# Mutations in a minibinder designed against TsaE

The target is the tRNA threonylcarbamoyladenosine biosynthesis protein TsaE from a Chloroflexota bacterium.

Target sequence: MTQPALQIFSPNAHSTRQFGQQLGQLLQPHDVVCLVGGLGAGKTTFAAGVGQGWGSTSRLTSPTYTLVHEHHRSADSQTLYHVDAYRLETPDALESVGFGDIWEGNGPILIEWPERLGDMLPSEHLWIEIEAESELDENQRTLRFWSQGERAGQLLTEFEASRK

Starting binder sequence: MSEEEFRRFLEAIDRGDIGSIRYFIWRYILANHEDARFYLPEVRMSDLYELLLRLRRRGASEEEISRAVLELVREKRRRRQ

Folding the sequences together gives this model.
């Protein structure tokens, strides 16, 4: 399919964060969400929303020097893994830092720069493209959603329904 | 990229495997084009996929595909300047 399964317009940063919150409320263990977009596209705003919606006790920020950040919530023992593969040169480097353990973890996984993971990227995932609309409309964003796998498709359907 | 890697890339295009497609582009096609690698995340997946499917259908060579992809990515650089 050459077209996204869902495309949403976000008029400002608050709305972008709210979309993240709505998605975060739906995340279950082993859900994989990929965030794609250039610098300044709003990935951090969306990710912060996801953490809030999921119930994270810590804020999701860009993990500048660490491949994986772990986040917890008070409601249970789940862990939200926030992966930033920006500095990853090859997928082989992931094994040397024990990256495979997060796939077996109890919680969802949020991945920035997913194209650098190669075969380590789970085949089932929700792929979210965030694009600034026009340089003239600095706060406006288009969010485009692609799903691979049955669970990712169900998650996207639930997300779309929650927006009304 | 090797003949086997190129075959895997074509298979990823055929099945719409977004992650694999972008990995092969980042890892192999843009390997020596750091300026273009920086702008890959700004390329719309729909534009990239339409380009790749069109090239795939006409039997384009690896070099033709690489050139077209590089041009598409570098167009985003020009728009950002």
């Amino acid at each position: 399919m050459t077209q996204p399964a869902l495309q949403i317009f976000s008029p400002n940063a608050h709305s972008t964060r709210q979309f993240g919150q709505q998605l975060g409320q739906l995340l279950q263990p082993h859900d994989v969400v990929c965030l794609v977009g250039g610098l300044g596209a709003g990935k951090t705003t969306f990710a912060a929303g996801v953490g809030q919606g999921w119930g994270s006790t810590s804020r999701l920020t860009s993990p500048t020097y660490t491949l994986v950040h772990e986040h917890h919530r008070s409601a249970d023992s789940q862990t939200l893994y926030h992966v930033d593969a920006y500095r990853l040169e090859t997928p082989d480097a992931l094994e040397s830092v024990g990256f495979g353990d997060i796939w077996e973890g109890n919680g969802p996984i949020l991945i920035e720069w997913p194209e650098r993971l190669g075969d380590m990227l789970p085949s089932e995932h929700l792929w979210i493209e965030i694009e600034a609309e026009s340089e003239l409309d600095e706060n406006q964003r288009t969010l485009r959603f692609w799903s691979q796998g049955e669970r990712a498709g169900q998650l996207l359907t639930e997300f779309e329904a929650s927006r009304k | 990229m090797s003949e086997e890697e190129f075959r895997r890339f074509l298979e990823a295009i055929d099945r719409g495997d977004i992650g694999s497609i972008r990995y092969f582009i980042w890892r192999y096609i843009l390997a020596n084009h750091e300026d273009a690698r920086f702008y890959l995340p700004e390329v719309r997946m729909s534009d990239l996929y339409e380009l790749l499917l069109r090239l795939r259908r006409r039997g384009a060579s690896e070099e033709e595909i690489s050139r077209a992809v590089l041009e598409l990515v570098r167009e985003k650089r020009r728009r950002r300047q």

All structures and effects described here come from computational prediction, and none has been measured.

## 1. R44Q

The first candidate mutates the binder's R44, a loop residue that forms a salt bridge with the target's E131 and lies against the target's R144 despite their like charges. R44Q is predicted to diminish binding sharply, and the starting sequence remains the working design. The variant cannot be placed reliably on the target. Glutamine is polar but neutral, so losing the charge pair probably costs more than any relief from repulsion returns.

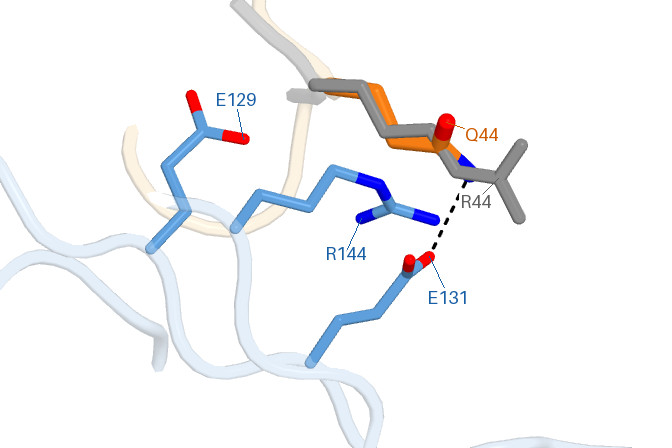
R44Q near the target's E129, E131 and R144, with the old side chain in gray, the new one in orange and target residues in blue. Each close-up shows one of several predicted models, with close polar atoms joined by dashes; the description keeps to bonds found in a majority of the models.

## 2. V43A/R44S

Here serine replaces the binder's salt-bridging R44, and alanine replaces V43, which only grazes the target's E129. A large drop in binding is predicted, and neither mutation is kept. Again, no dependable binding mode emerges. Serine lacks both the charge and the reach of arginine, which could explain the result, although V43A may contribute.

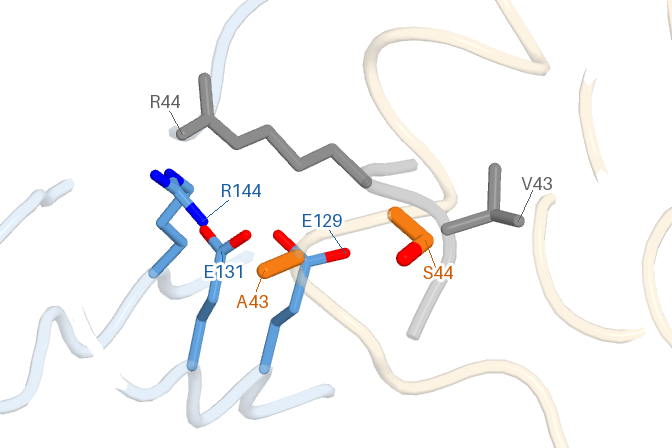
V43A/R44S laid onto the earlier design's pose, with the target's E129, E131 and R144.

## 3. R22K/Y23R

In the binder's second helix, R22 rests against the target's W127, while Y23 meets the target's P91, E115 and G118. Mutating them to lysine and arginine is predicted to diminish binding greatly, so the pair is discarded. The modelled placement is too uncertain to yield contacts. Two long, positively charged side chains may be hard to accommodate here, but their effects cannot be separated.

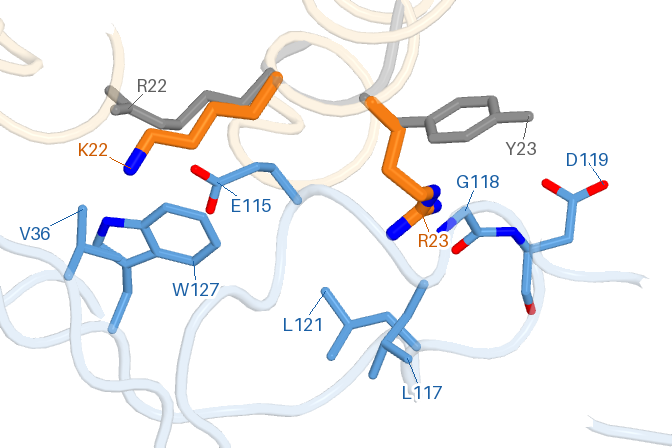
R22K/Y23R laid onto the earlier design's pose, near target residues including E115, G118, D119 and W127.

## 4. R8H

R8, in the binder's first helix, forms a salt bridge with D119 in a target loop. With histidine in its place, predicted binding falls steeply, and R8 stays. The complex no longer has a well-defined arrangement. Histidine is shorter and mostly uncharged at neutral pH, so it probably cannot sustain the pairing with aspartate.

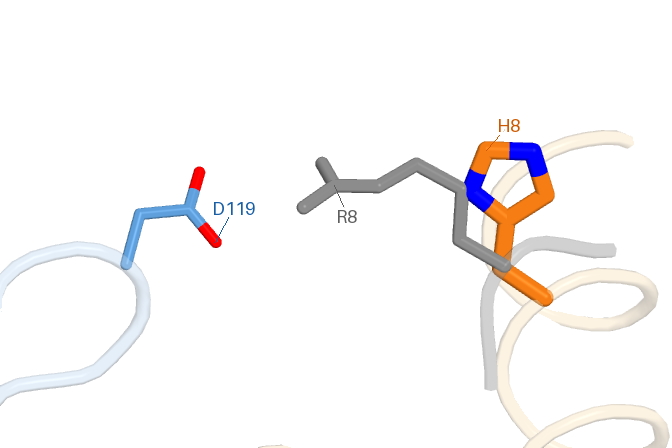
R8H beside the target's D119.

## 5. R79Y

This candidate puts tyrosine at R79, a residue in the binder's fifth helix with no persistent target contact. Predicted binding is essentially unchanged, as is the working design. The tyrosine also stays clear of the target, which probably explains why this arginine is dispensable.

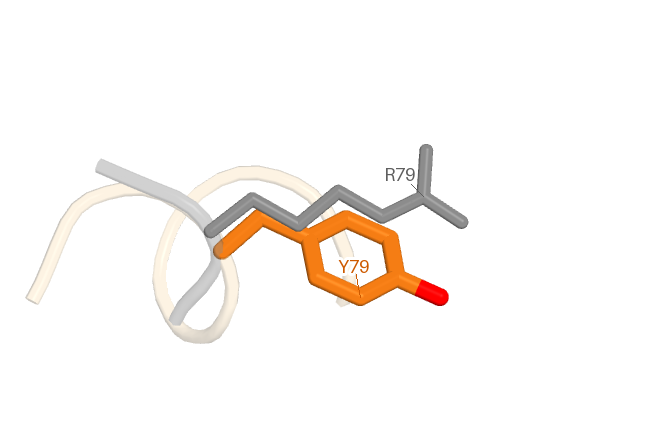
R79Y, with no target residue close enough to be drawn.

## 6. R44Y

Tyrosine now replaces the binder's R44, next to the target's E131 and R144. The mutation is predicted to diminish binding severely and is set aside. No trustworthy placement is found. Neutral replacements that are small, medium-sized and aromatic have all fared alike, suggesting that bulk and hydrogen bonding cannot substitute for a positive charge directed at the target's E131.

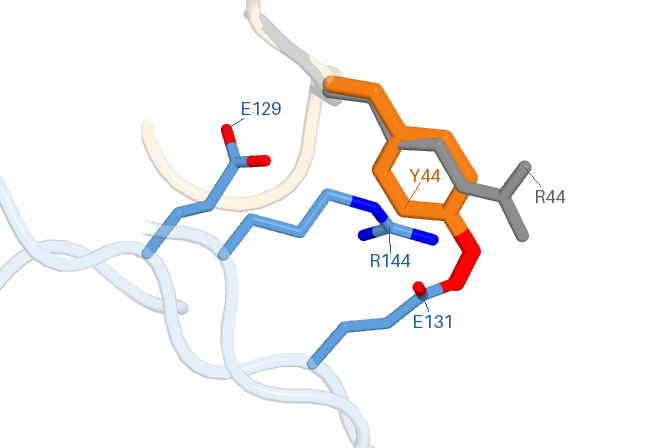
R44Y among the target's E129, E131 and R144.

## 7. L53I

L53, in the binder's fourth helix, brushes the target's T2 and is mutated to its isomer, isoleucine. The prediction shows little difference in binding, and leucine is retained. I53 makes no lasting contact, and the binder's E50 also stops resting against the target's T2. These contacts at the target's N-terminus appear to contribute little.

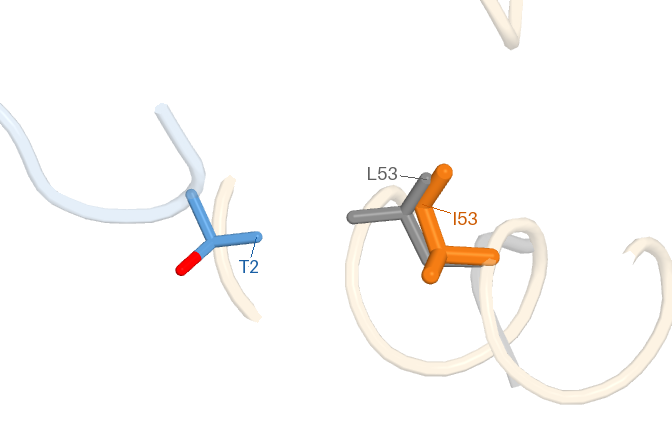
L53I near the target's T2.

## 8. W26Y/Y49M

Two aromatic binder residues change together: W26, which lies against the target's R116, and Y49, which covers the target's M1 and T2. The pair is predicted to boost binding, and this candidate becomes the working design.

Y26 maintains the contact with the target's R116, while M49 touches only T2. Elsewhere, the binder's D17 gains a hydrogen bond to the target's Q148, and the binder's Y23 loses contact with the target's E115. Slimmer side chains may let the binder settle differently, but neither mutation can be credited alone.

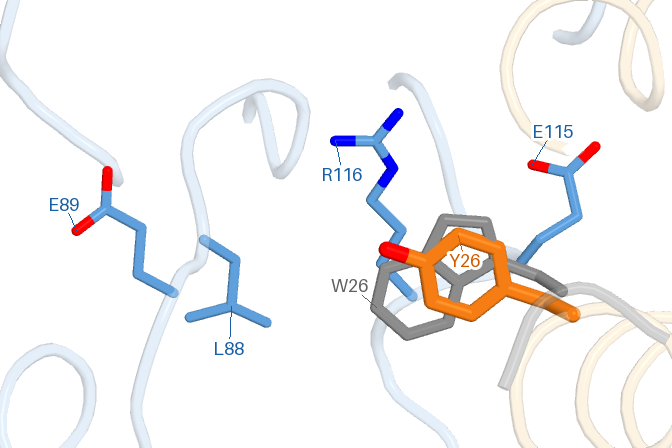
W26Y with the target's L88, E89, E115 and R116.

## 9. D17N

D17, the binder loop residue now hydrogen-bonded to the target's Q148, is mutated to asparagine. Binding is predicted to stay about level, and the mutation is not carried forward. N17 makes only slight contact with that glutamine. The binder's Y26 gains a hydrogen bond to the target's R116, while the binder's R22 loses a salt bridge it makes to the target's E129 in the working design. These changes may offset one another, or each may matter little.

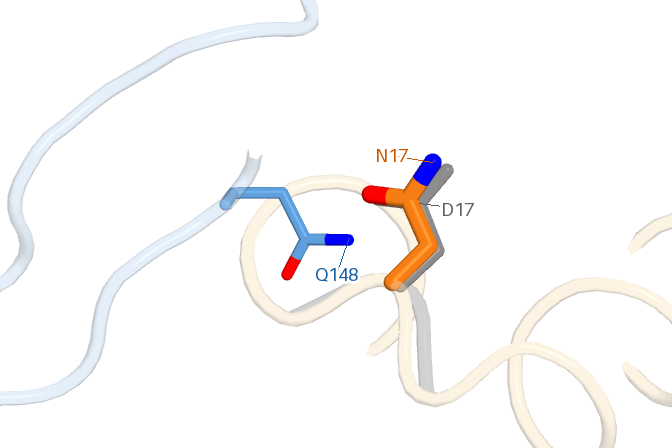
D17N next to the target's Q148.

## 10. I18P

The binder's I18, in the second helix, nestles against the target's W127 and W146 and makes a backbone hydrogen bond to the target's Q148. Proline here is predicted to diminish binding substantially, so isoleucine stays.

P18 touches the target's W127 and Q148, but loses W146 and the hydrogen bond. The binder's G16 gains a backbone hydrogen bond to Q148, yet three other binder residues lose interactions: D17 its hydrogen bond to Q148, R22 its salt bridge with the target's E115, and S46 its contact with W146. Proline's short, rigid ring probably covers the tryptophans less well and disturbs the neighbouring backbone.

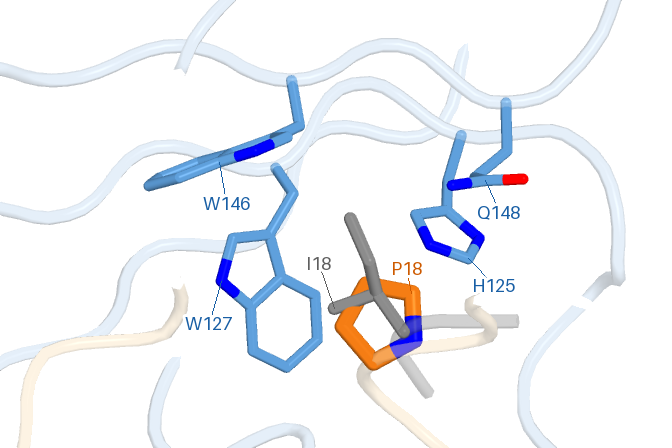
I18P with the target's H125, W127, W146 and Q148.

## 11. E42D/E50D

Two binder glutamates are shortened to aspartate: E42, which sits against the target's G38, and E50, which at this stage only skims the target's T2. Diminished binding is predicted, and both glutamates are retained. The binder shifts, each aspartate makes only marginal contact, and the binder's S46 leaves the target's W146. Charge is conserved, so shorter reach or aspartate's lower helix propensity may be responsible, at either position.

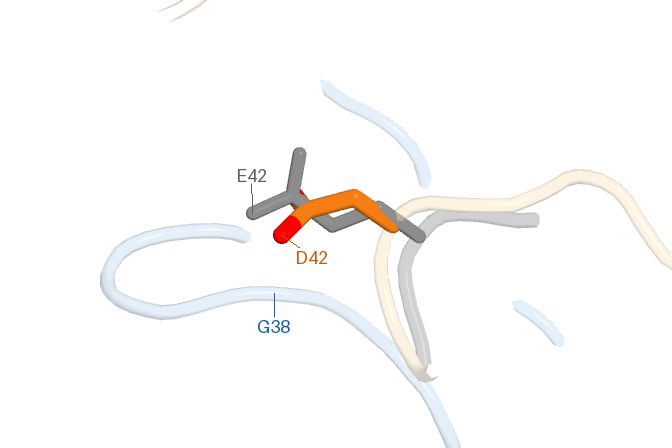
E42D beside the target's G38.

## 12. I18R

This candidate puts arginine in place of the binder's I18, the partner of the target's W127, W146 and Q148. It is predicted to diminish binding and is not adopted. The binder takes up a different pose, in which R18 forms a salt bridge with the target's E131. That pairing apparently does not compensate for leaving the tryptophans. Together with I18P, this suggests that the aromatic patch prefers a branched hydrophobic side chain.

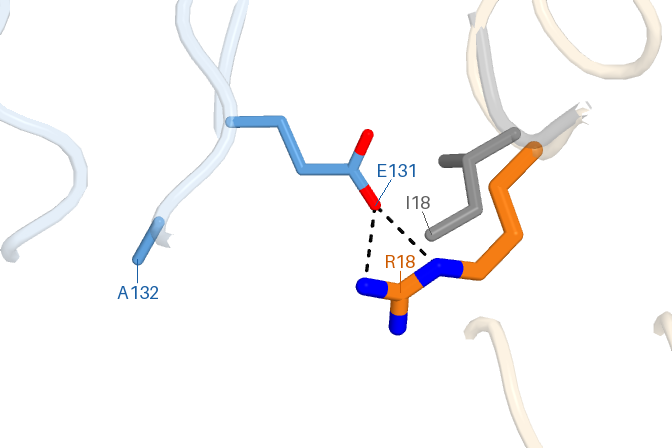
I18R near the target's E131 and A132, with the old binder laid onto the new pose.

## 13. R22A

In the working design, the binder's R22 lies against the target's E115 and W127 and forms salt bridges with E115 and E129. Trimming it to alanine is predicted to boost binding, and the mutation is carried forward.

A22 still touches the target's E115 and W127, though the salt bridges are gone. The binder's Y26 now also reaches E115, and its M45 reaches W127. Removing a long side chain seems to let the surfaces fit more closely, so a salt bridge in a model does not guarantee a net benefit.

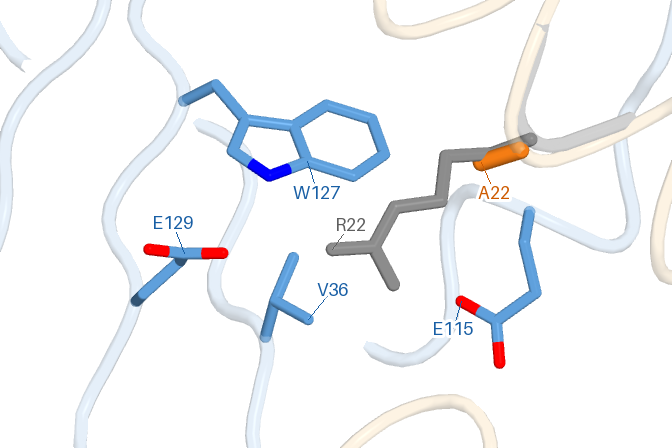
R22A with the target's V36, E115, W127 and E129.

## 14. M45P

Proline is introduced at M45, which begins the binder's fourth helix, contacts the target's W127 and W146, and makes a backbone hydrogen bond to the target's E129. Predicted binding is greatly diminished, and methionine is kept. The variant has no reliable position on the target. Proline lacks both a long hydrophobic side chain and a backbone amide hydrogen, so it may compromise the packing and the hydrogen bond at once.

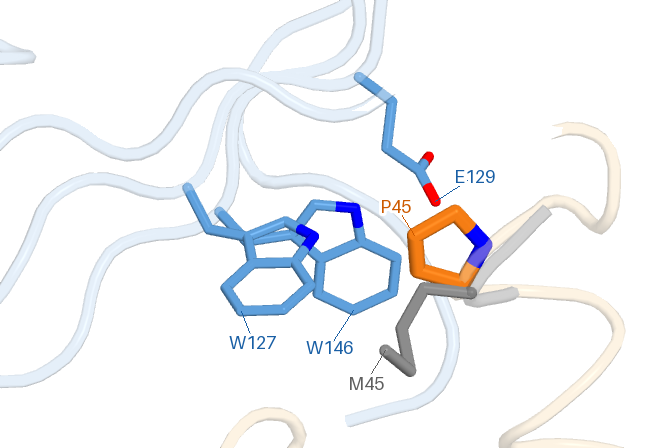
M45P laid onto the earlier design's pose, with the target's W127, E129 and W146.

## 15. Y26N/R80K

The binder's Y26, lying against the target's E115 and R116, becomes asparagine, while its R80, at the fringe of the target's E135, becomes lysine. No appreciable change in binding is predicted, and the working design stands. N26 holds on to the target's E115 but not R116, and K80 has no consistent partner. Unless the mutations compensate for each other, an aromatic ring is not essential at binder position 26.

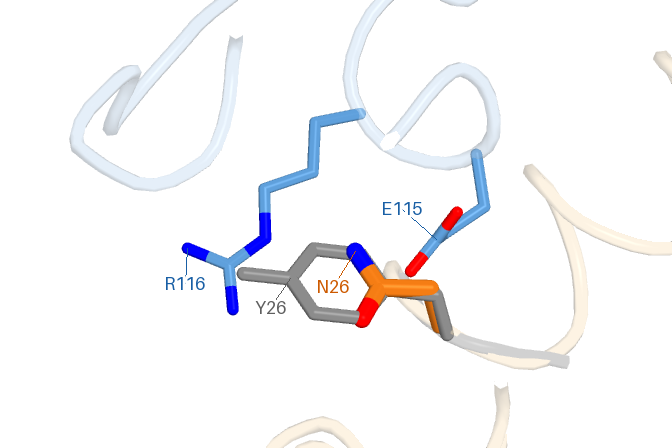
Y26N near the target's E115 and R116.

## 16. Y23G

Glycine replaces the binder's Y23, whose contacts have by now narrowed to the target's G118. The mutation is predicted to boost binding and joins the working design.

G23 only just reaches the target's E115, but the binder's L40 gains contact with that glutamate, and the binder's A22 loses it. The binder's D17 now rests against the target's Q148, although both D17 and I18 lose their hydrogen bonds to it. These exchanges do not clearly explain the gain. Removing the ring may relieve crowding, which would also fit the poor prediction for R22K/Y23R.

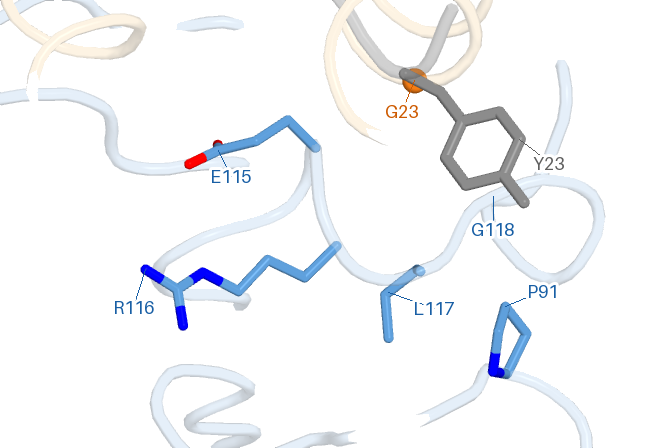
Y23G with the target's P91, E115, R116, L117 and G118.

## What the predictions favor against TsaE

The best design carries R22A/Y23G/W26Y/Y49M. It is predicted to bind far better than the starting sequence, and its interface is modelled with confidence.

Final binder sequence: MSEEEFRRFLEAIDRGDIGSIAGFIYRYILANHEDARFYLPEVRMSDLMELLLRLRRRGASEEEISRAVLELVREKRRRRQ

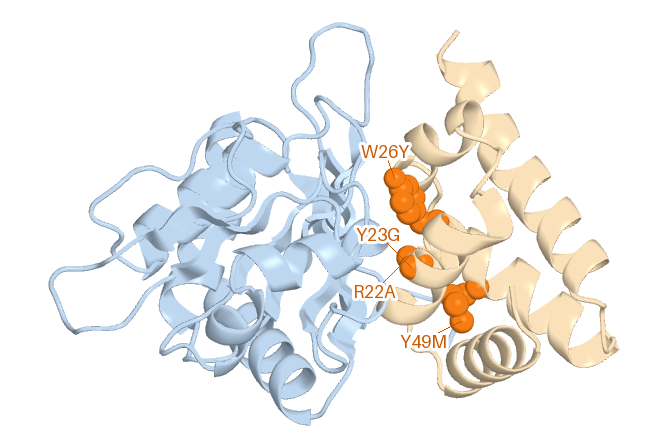
The final complex, with the target in pale blue, the binder in pale orange and the side chains that differ from the start as orange spheres.

The predictions favor a hydrophobic centre supported by specific charge pairs. The binder's I18 and M45 cover the target's W127 and W146, with M45 also making a backbone hydrogen bond to the target's E129. Arginines at binder positions 8 and 44 pair with the target's D119 and E131, respectively. Small residues are preferred at binder positions 22 and 23, near the target's W127 and E115.

Binder positions 17, 26, 53 and 79 appear more tolerant, while Y26 and M49 are favored only as a pair. The binder's F38 and P41 contact target loops, including L39 and W113, but are untested.

The changes to avoid, according to these predictions, are neutral replacements for the binder's R8 or R44, proline at 18 or 45, arginine at 18, the R22K/Y23R combination, and shortening E42 and E50 together.